Designing a minibinder against a PemK/MazF family toxin

The target is a bacterial PemK/MazF family toxin from a type II toxin-antitoxin system.

Target sequence: MAVKANPQPGDVILVEFPFSDVEGSKQRPAVVVSASSYPDCENEVIVLMITSQIQRAVCETDCQLWDWREAGLTTPSAVRCRPATIRMERVKSILGRLSEPDWQAVRECLRRAFGI

Starting binder sequence: QSEEEKLMKEIKEELKKYPDEDLTSRNNFLNVFFDFVKKKGISLEKYDFAMPVGKKVYEAIKKQAQ

The predicted pose of the binder on its target:
Amino acid sequence: MAVKANPQPGDVILVEFPFSDVEGSKQRPAVVVSASSYPDCENEVIVLMITSQIQRAVCETDCQLWDWREAGLTTPSAVRCRPATIRMERVKSILGRLSEPDWQAVRECLRRAFGI
Amino acid sequence: QSEEEKLMKEIKEELKKYPDEDLTSRNNFLNVFFDFVKKKGISLEKYDFAMPVGKKVYEAIKKQAQ
């Protein structure tokens, strides 16, 4: 029996898209970066997409994860600062959450990407 | 601790291939470290052993760059 829970900031989730990506996958991991109350208005979350193509994550706004296994991912992964607004019904599961050090690093990458 | 020291030496030897300023970058360091782990065939079960070693090496590099 699955426990229903709203995704929280720092959670790693699996997001379903209606079309396959280049790799043929309809489902991709992402980290929630919106505040806990953000879904109250429109039932959406803001996420950053996660990629296993870590060799391409070389920008200062990319964030490779130390603790990807603890976060529920199966291979070394990076958070790319490519924000997307995702409707809650496209959230298929919560895989885990970033370790505190990785979460802090993602927040720094967001700050740099938005110039704040 | 002998396995830890051996792994640390191997990681440090691999790092000699890269400029110091690259290794203070989180993303560049992790690219090198995860590629090394993959090439050495370290299983997912043994990955938890390798992670503290990698973190210790990274922190030492960051400290020396100050």
């Amino acid at each position: 029996m699955a426990v229903k829970a709203n995704p929280q900031p720092g959670d790693v989730i699996l997001v379903e898209f209606p079309f396959s990506d280049v790799e043929g996958s309809k489902q991709r991991p992402a980290v929630v970066v919106s505040a806990s109350s953000y879904p109250d208005c429109e039932n959406e979350v803001i996420v950053l997409m996660i990629t296993s193509q870590i060799q391409r994550a070389v920008c200062e706004t990319d964030c490779q994860l130390w603790d990807w296994r603890e976060a529920g991912l199966t291979t070394p992964s990076a958070v790319r600062c490519r924000p997307a607004t995702i409707r809650m019904e496209r959230v298929k599961s919560i895989l885990g959450r970033l370790s505190e050090p990785d979460w802090q690093a993602v927040r720094e990458c967001l700050r740099r990407a938005f110039g704040i | 601790q002998s396995e830890e020291e051996k792994l640390m030496k191997e990681i440090k030897e691999e790092l000699k291939k890269y400029p110091d300023e690259d290794l203070t970058s989180r993303n560049n360091f992790l690219n090198v470290f995860f590629d090394f782990v993959k090439k050495k065939g370290i299983s997912l079960e043994k990955y938890d052993f390798a992670m503290p070693v990698g973190k210790k090496v990274y922190e030492a590099i960051k400290k020396q760059a100050q």

Every structure and outcome described here comes from computational prediction, not from measurement.

1. Adding F34Q to the starting binder, our first template, should make binding weaker. On binder helix 2, F34 rests against the target's I54, W68 and P76. Glutamine still reaches I54 and P76 but not W68, and the binder's R26 and N27 also give up some contact. In this setting the aromatic ring seems the better match for a largely nonpolar patch. The template, meaning the best design so far, stays as it is.

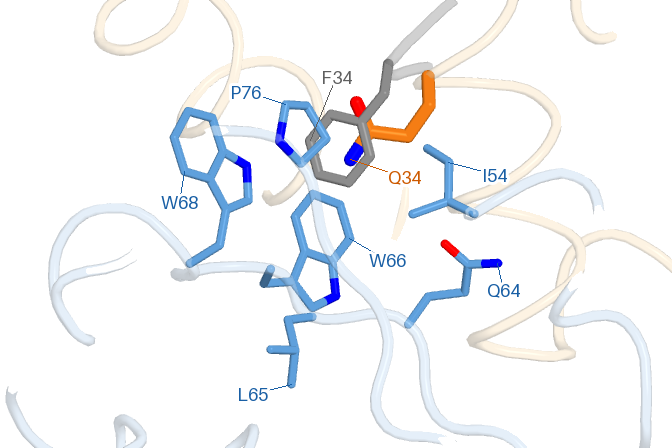
F34Q near target I54, W68 and P76, with the old side chain in gray, the new one in orange and target residues in blue. Throughout, dashed lines are the polar contacts of just the one model drawn; the text goes by what most predictions agree on, which may be fewer bonds.

2. Carrying F34G, the binder is predicted to bind far worse than the template. Glycine has no side chain and keeps no lasting contact with target I54, W68 or P76. The larger penalty compared with glutamine suggests that partly covering this patch is better than leaving it bare. Glycine may also loosen the helix. The template keeps F34.

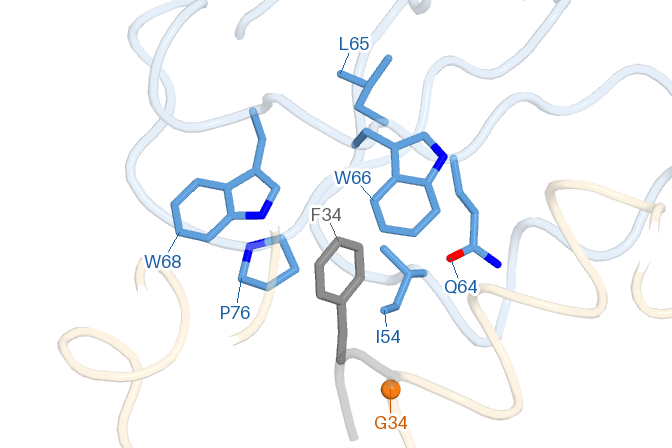
F34G beside target I54, W68 and P76.

3. The Y58I variant's predicted engagement with the target fades sharply. On binder helix 3, Y58 lies against target W66, and so does isoleucine, so the contacts alone do not explain the loss. Possibly a flat ring meets the tryptophan better than a branched aliphatic group does. The substitution is dropped.

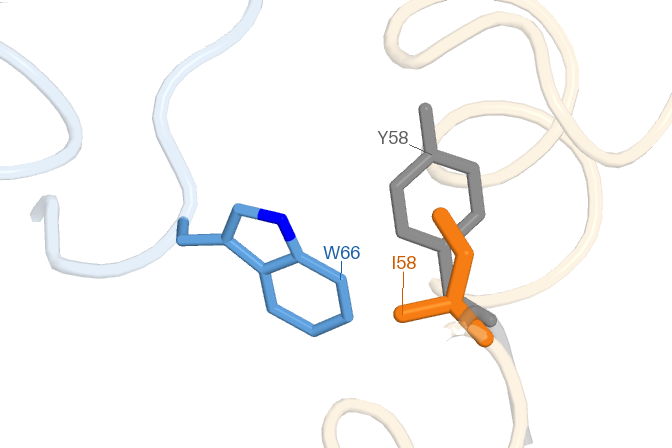
Y58I beside target W66.

4. Adding F33Y/E45R should weaken binding. Binder F33 sits against target W66, whereas tyrosine finds no stable contact. Binder E45 only grazes target R69, while R45 forms a backbone hydrogen bond to it and meets target T75. Meanwhile the binder's F34 and Y47 lose their packing with target W68. Poorer coverage of the tryptophans may outweigh the gains, but the substitutions cannot be judged separately. Neither is kept.

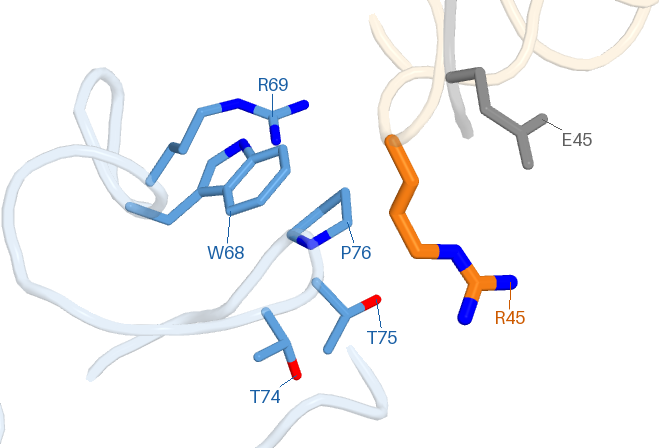
E45R near target R69, T75 and P76, with the old binder laid onto the new pose.

5. With N27D, the binder is expected to bind far worse than the template. Binder N27 hydrogen bonds to the target backbone at C59, D62 and Q64. The variant cannot be placed reliably, so its contacts are unknown. Aspartate is nearly the same shape, but it adds a negative charge and lacks the amide NH2 that can donate to backbone carbonyls, a plausible cause of the loss. N27 stays.

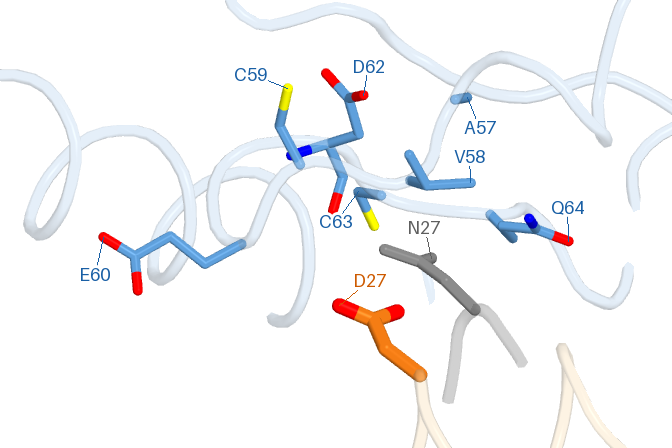
N27D beside target C59, D62 and Q64.

6. The N31L variant's modelled engagement with the target intensifies. Binder N31 hydrogen bonds to target Q64, and leucine trades that bond for packing against both Q64 and target I54. The binder's R26 and N27 lose some contacts, yet the balance is favorable. A likely reason is that burying nonpolar surface near I54 is worth more than a hydrogen bond that must compete with water. This design becomes the template.

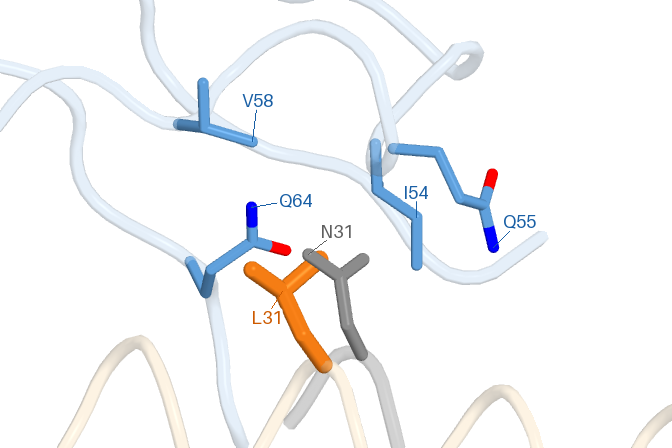
N31L among target I54, Q55, V58 and Q64.

7. Adding R26M/Y47I should make binding much weaker. Binder R26 forms a salt bridge with target D102, hydrogen bonds to the backbone of Q64 and leans on A105. Methionine does none of this and lies against target W66 instead. At binder position 47, isoleucine retains the tyrosine's contacts with target W68 and P76, though binder F34 loses touch with W68. The missing arginine interactions are the obvious suspect, but the pair does not isolate them. The template is unchanged.

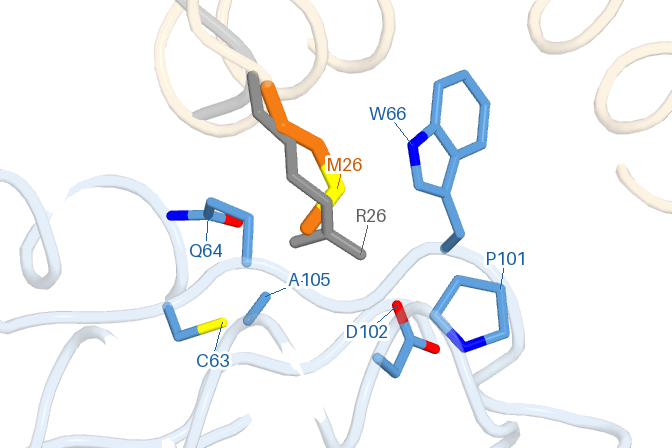
R26M with target Q64, W66, D102 and A105.

8. Carrying R26Y/L44Y, the binder is predicted to bind far worse than the template. Beforehand, binder R26 pairs with target D102, and binder L44 rests against target R69. No dependable arrangement emerges for the variant, so we cannot say what either tyrosine touches. Losing the positive charge could matter, as could the added bulk at position 44. Both substitutions are discarded.

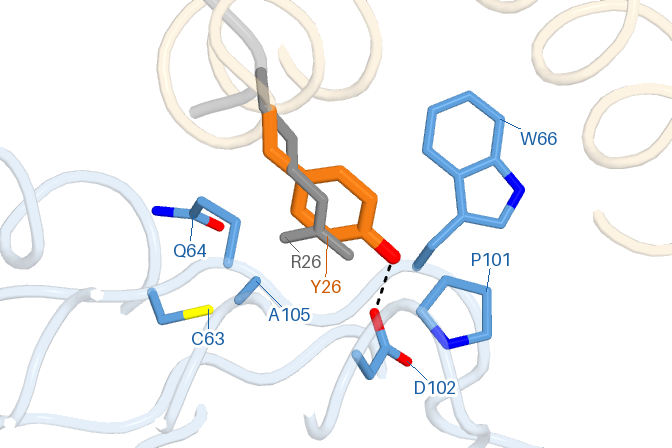
R26Y near target Q64, D102 and A105.

9. The L31M/E45Q variant's engagement with the target is expected to fade. Methionine keeps the leucine's contact with target Q64 but meets target V58 in place of I54. Glutamine at binder position 45 just brushes target R69, as glutamate does. The shift away from I54 is the more visible change and may be the cost, although removing a negative charge near R69 could contribute. Neither goes forward.

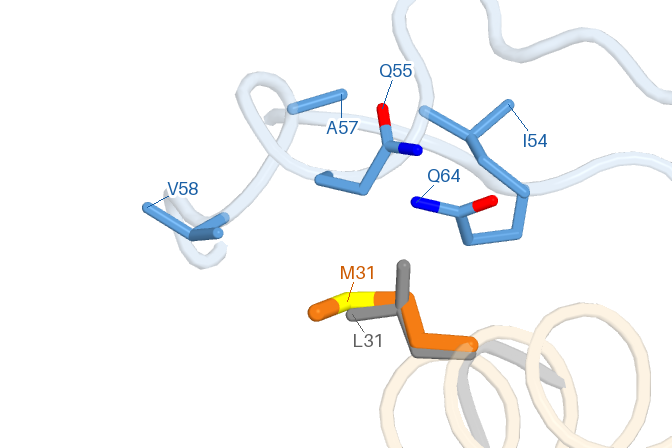
L31M beside target I54, V58 and Q64.

10. Adding L30M/M51L should make binding weaker. Binder L30 fits against target Q64 and W66, and methionine keeps these while also reaching L65. At binder position 51, both the old and new side chains meet target W66. Binder Y47 gains a hydrogen bond to target W68 and leaves P76. These contacts offer no clear explanation, and touching more residues evidently need not mean a better fit. The template stands.

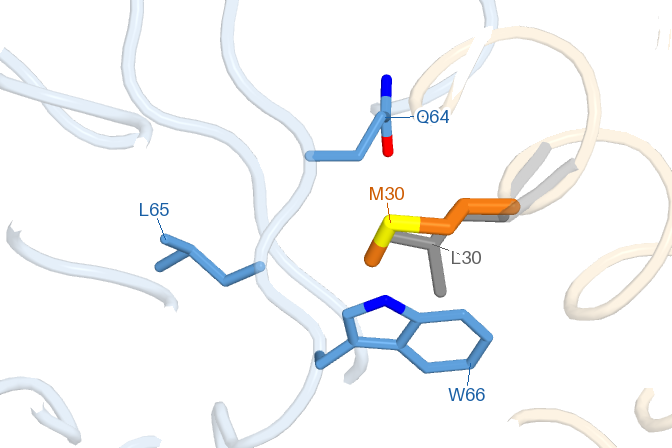
L30M with target Q64, L65 and W66.

11. With R26I, the binder is computed to bind far worse than the template. Here the arginine is replaced on its own, so the loss belongs to this position. The variant's placement is too uncertain to read contacts from. Still, a short nonpolar side chain can supply neither the salt bridge to target D102 nor the hydrogen bond to the backbone of target Q64, which probably explains the result. R26 is retained.

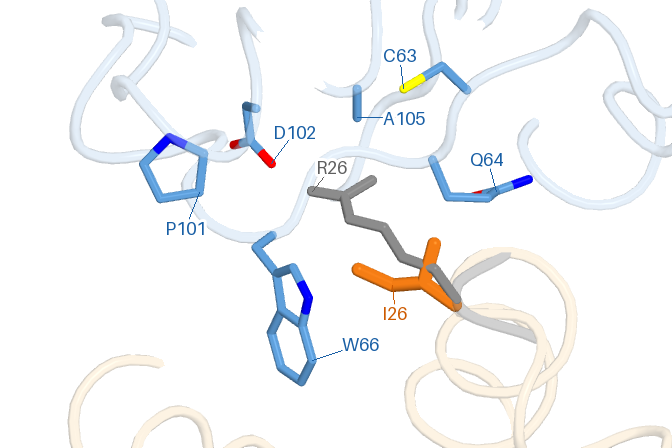
R26I near target Q64, D102 and A105.

12. The L30I variant's predicted engagement with the target remains about steady. Isoleucine contacts target Q64 and W66 just as leucine does. Binder F34 slips off target I54 and binder Y47 off target P76, with little net effect. Position 30 appears to tolerate different branching when size and hydrophobicity are preserved. With no clear gain, the template keeps L30.

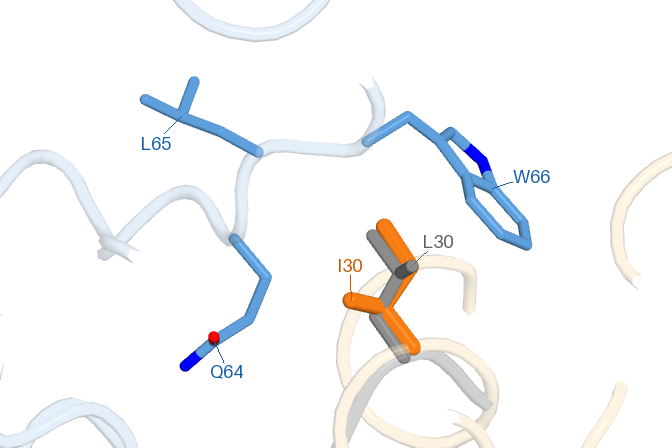
L30I beside target Q64, L65 and W66.

13. Adding F34Q/Y58H should make binding tighter. Glutamine keeps the phenylalanine's contacts with target I54 and P76 but not W68, and histidine takes over from tyrosine against target W66. Elsewhere, binder Y47 leaves P76 and hydrogen bonds to the backbone of W66, binder L30 reaches target L65, and binder R26 adds packing with target D102. Recall that F34Q alone is unfavorable in design 1. The difference could come from H58, from the L31 now one helical turn away from Q34, or from the combination. Both substitutions join N31L in the template.

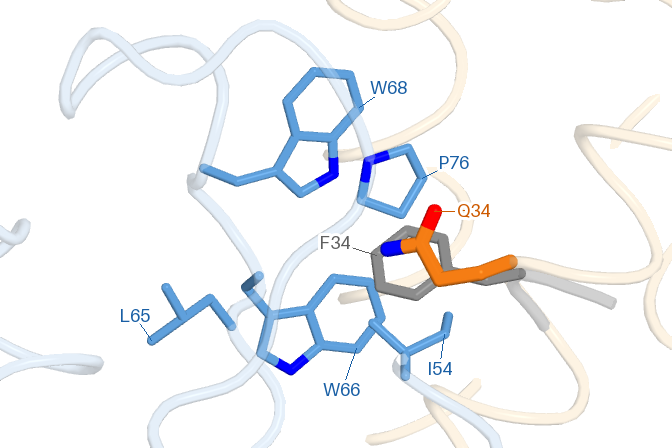
F34Q with target I54, W66, W68 and P76.

14. Carrying M51A, the binder is predicted to bind better than the template. Binder M51 presses against target W66, while alanine hardly reaches it. At the same time, binder Q34 gains a hydrogen bond to target W68, and binder R26 loses its extra packing with target D102. One reading is that the smaller side chain lets neighboring groups settle more comfortably, and alanine's strong preference for helices may help too. M51A is carried forward.

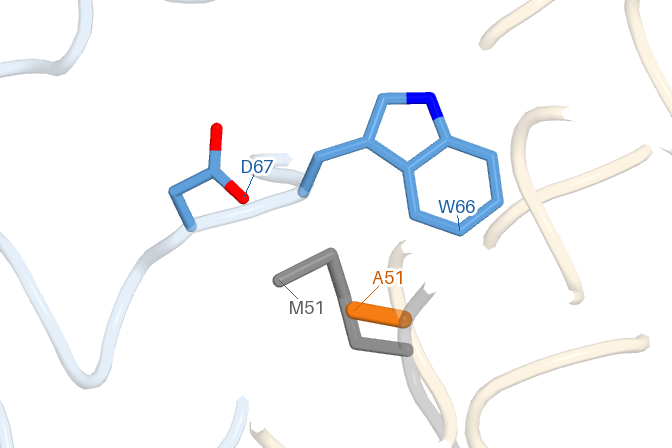
M51A beside target W66 and D67.

15. The L31G variant's modelled engagement with the target falls steeply. Where leucine fits against target I54 and Q64, glycine only skims them. New contacts from binder K38 to target P76 and from binder L44 to target T74 do not make up the difference. Lost packing is the likely cause, perhaps compounded by a more flexible helix. L31 stays.

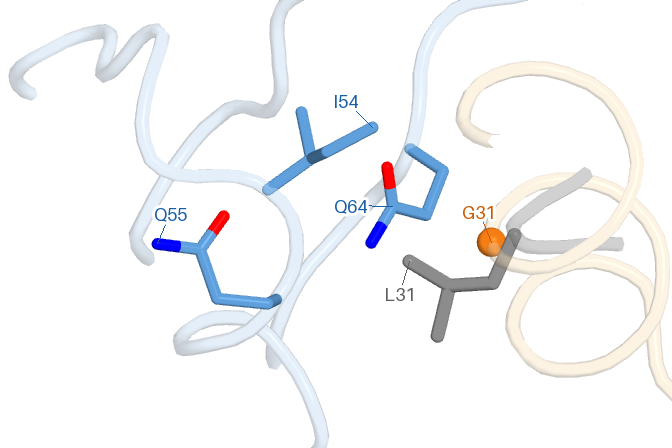
L31G near target I54, Q55 and Q64.

16. Adding L44W should leave binding about the same. Binder L44 contacts target W68 and makes a backbone hydrogen bond to target R69. Tryptophan preserves both and extends to target P76, but the hydrogen bond from binder Q34 to W68 disappears. The gain and loss may cancel, so there seems to be room for a large ring here without a reward for it. The template keeps L44.

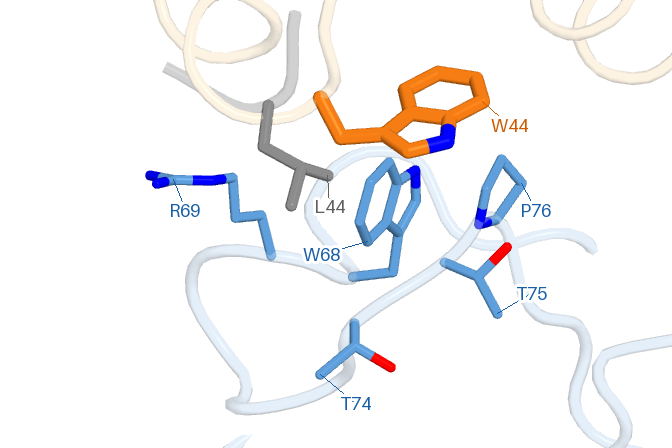
L44W with target W68, R69 and P76.

17. With L30N, the binder is expected to bind far worse than the template. Binder L30 lies across target Q64, L65 and W66, and the variant yields no trustworthy bound structure to compare. Asparagine is close to leucine in size but polar. Since isoleucine is tolerated, the probable difficulty is placing an amide where hydrophobic packing is needed. The substitution is rejected.

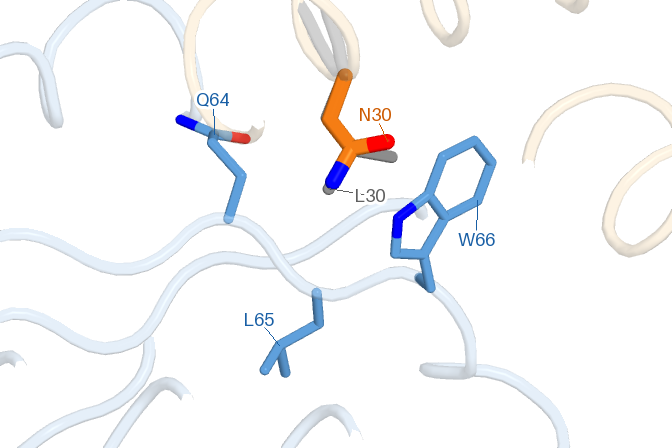
L30N near target Q64, L65 and W66, with the variant laid onto the earlier design's pose.

18. The L31A variant's predicted engagement with the target fades greatly. Alanine loses the leucine's contact with target Q64 and scarcely reaches I54, while binder K38 and L44 pick up the same contacts as in design 15. Because alanine suits a helix well, flexibility alone is unlikely to explain the glycine result. Both designs point to a need for enough side chain to cover target I54. The template retains L31.

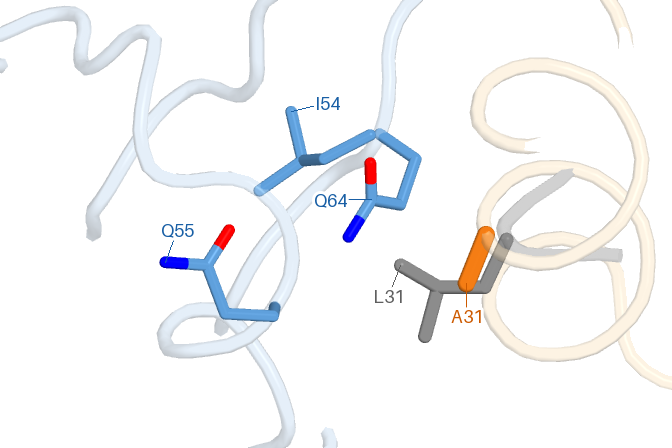
L31A beside target I54, Q55 and Q64.

19. Adding R26N should make binding weaker. Asparagine hydrogen bonds to target W66 but gives up the arginine's interactions with target Q64, D102 and A105. The penalty is milder than for isoleucine, perhaps because a polar contact survives, although the templates differ. Asparagine apparently lacks the length and charge to stand in for arginine, and R26 stays.

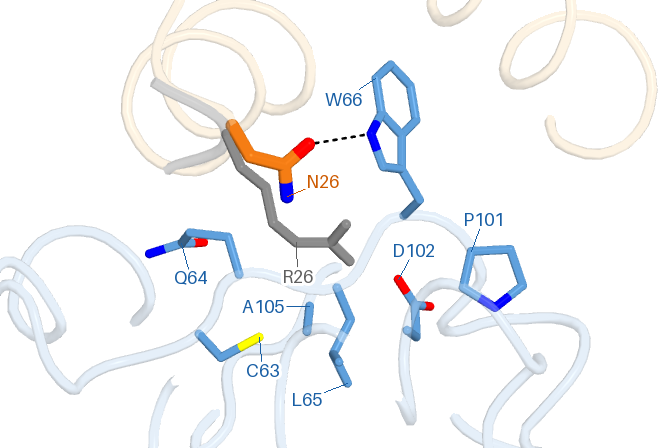
R26N with target Q64, W66, D102 and A105.

The best design overall is design 14, which carries N31L/F34Q/M51A/Y58H. It is predicted to bind far better than the starting binder, and its interface is modelled with confidence.

Final binder sequence: QSEEEKLMKEIKEELKKYPDEDLTSRNNFLLVFQDFVKKKGISLEKYDFAAPVGKKVHEAIKKQAQ

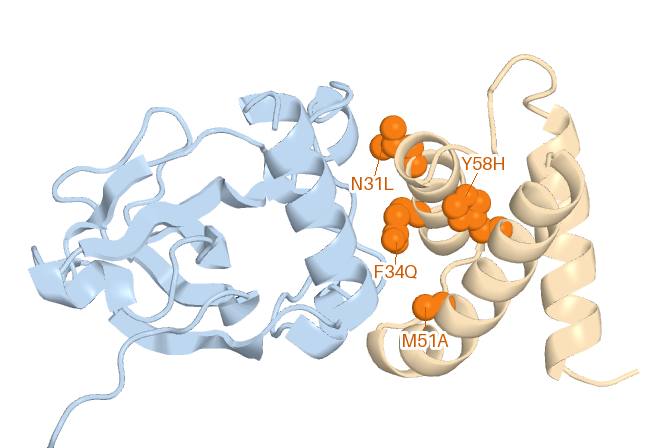
The whole final complex, with the target in pale blue, the binder in pale orange and the side chains that differ from the start as orange spheres.

The predictions favor a binder that grips the target loop from D62 to R69 with polar anchors on either side of a hydrophobic center. On binder helix 2, position 26 favors arginine, which links target D102 with the backbone of Q64, and position 27 favors asparagine, whose amide bonds to the loop backbone. On helix 3, binder D48 and K55 form salt bridges with target R69 and D67 respectively, though neither is tested by substitution.

In the center, binder F29, L30, F33, K55 and H58 surround target W66. Binder position 30 favors leucine or isoleucine, position 31 a leucine that reaches target I54, and position 58 apparently a ring. Binder Q34 and Y47 hydrogen bond to target W68, but glutamine at 34 appears in an improved design only alongside L31 and H58. In that setting a small alanine is preferred to methionine at binder position 51, and position 44 accepts leucine or tryptophan.

The predictions argue against replacing the binder's R26, putting aspartate at 27 or asparagine at 30, shrinking 31 to alanine or glycine, emptying 34, and using isoleucine at 58.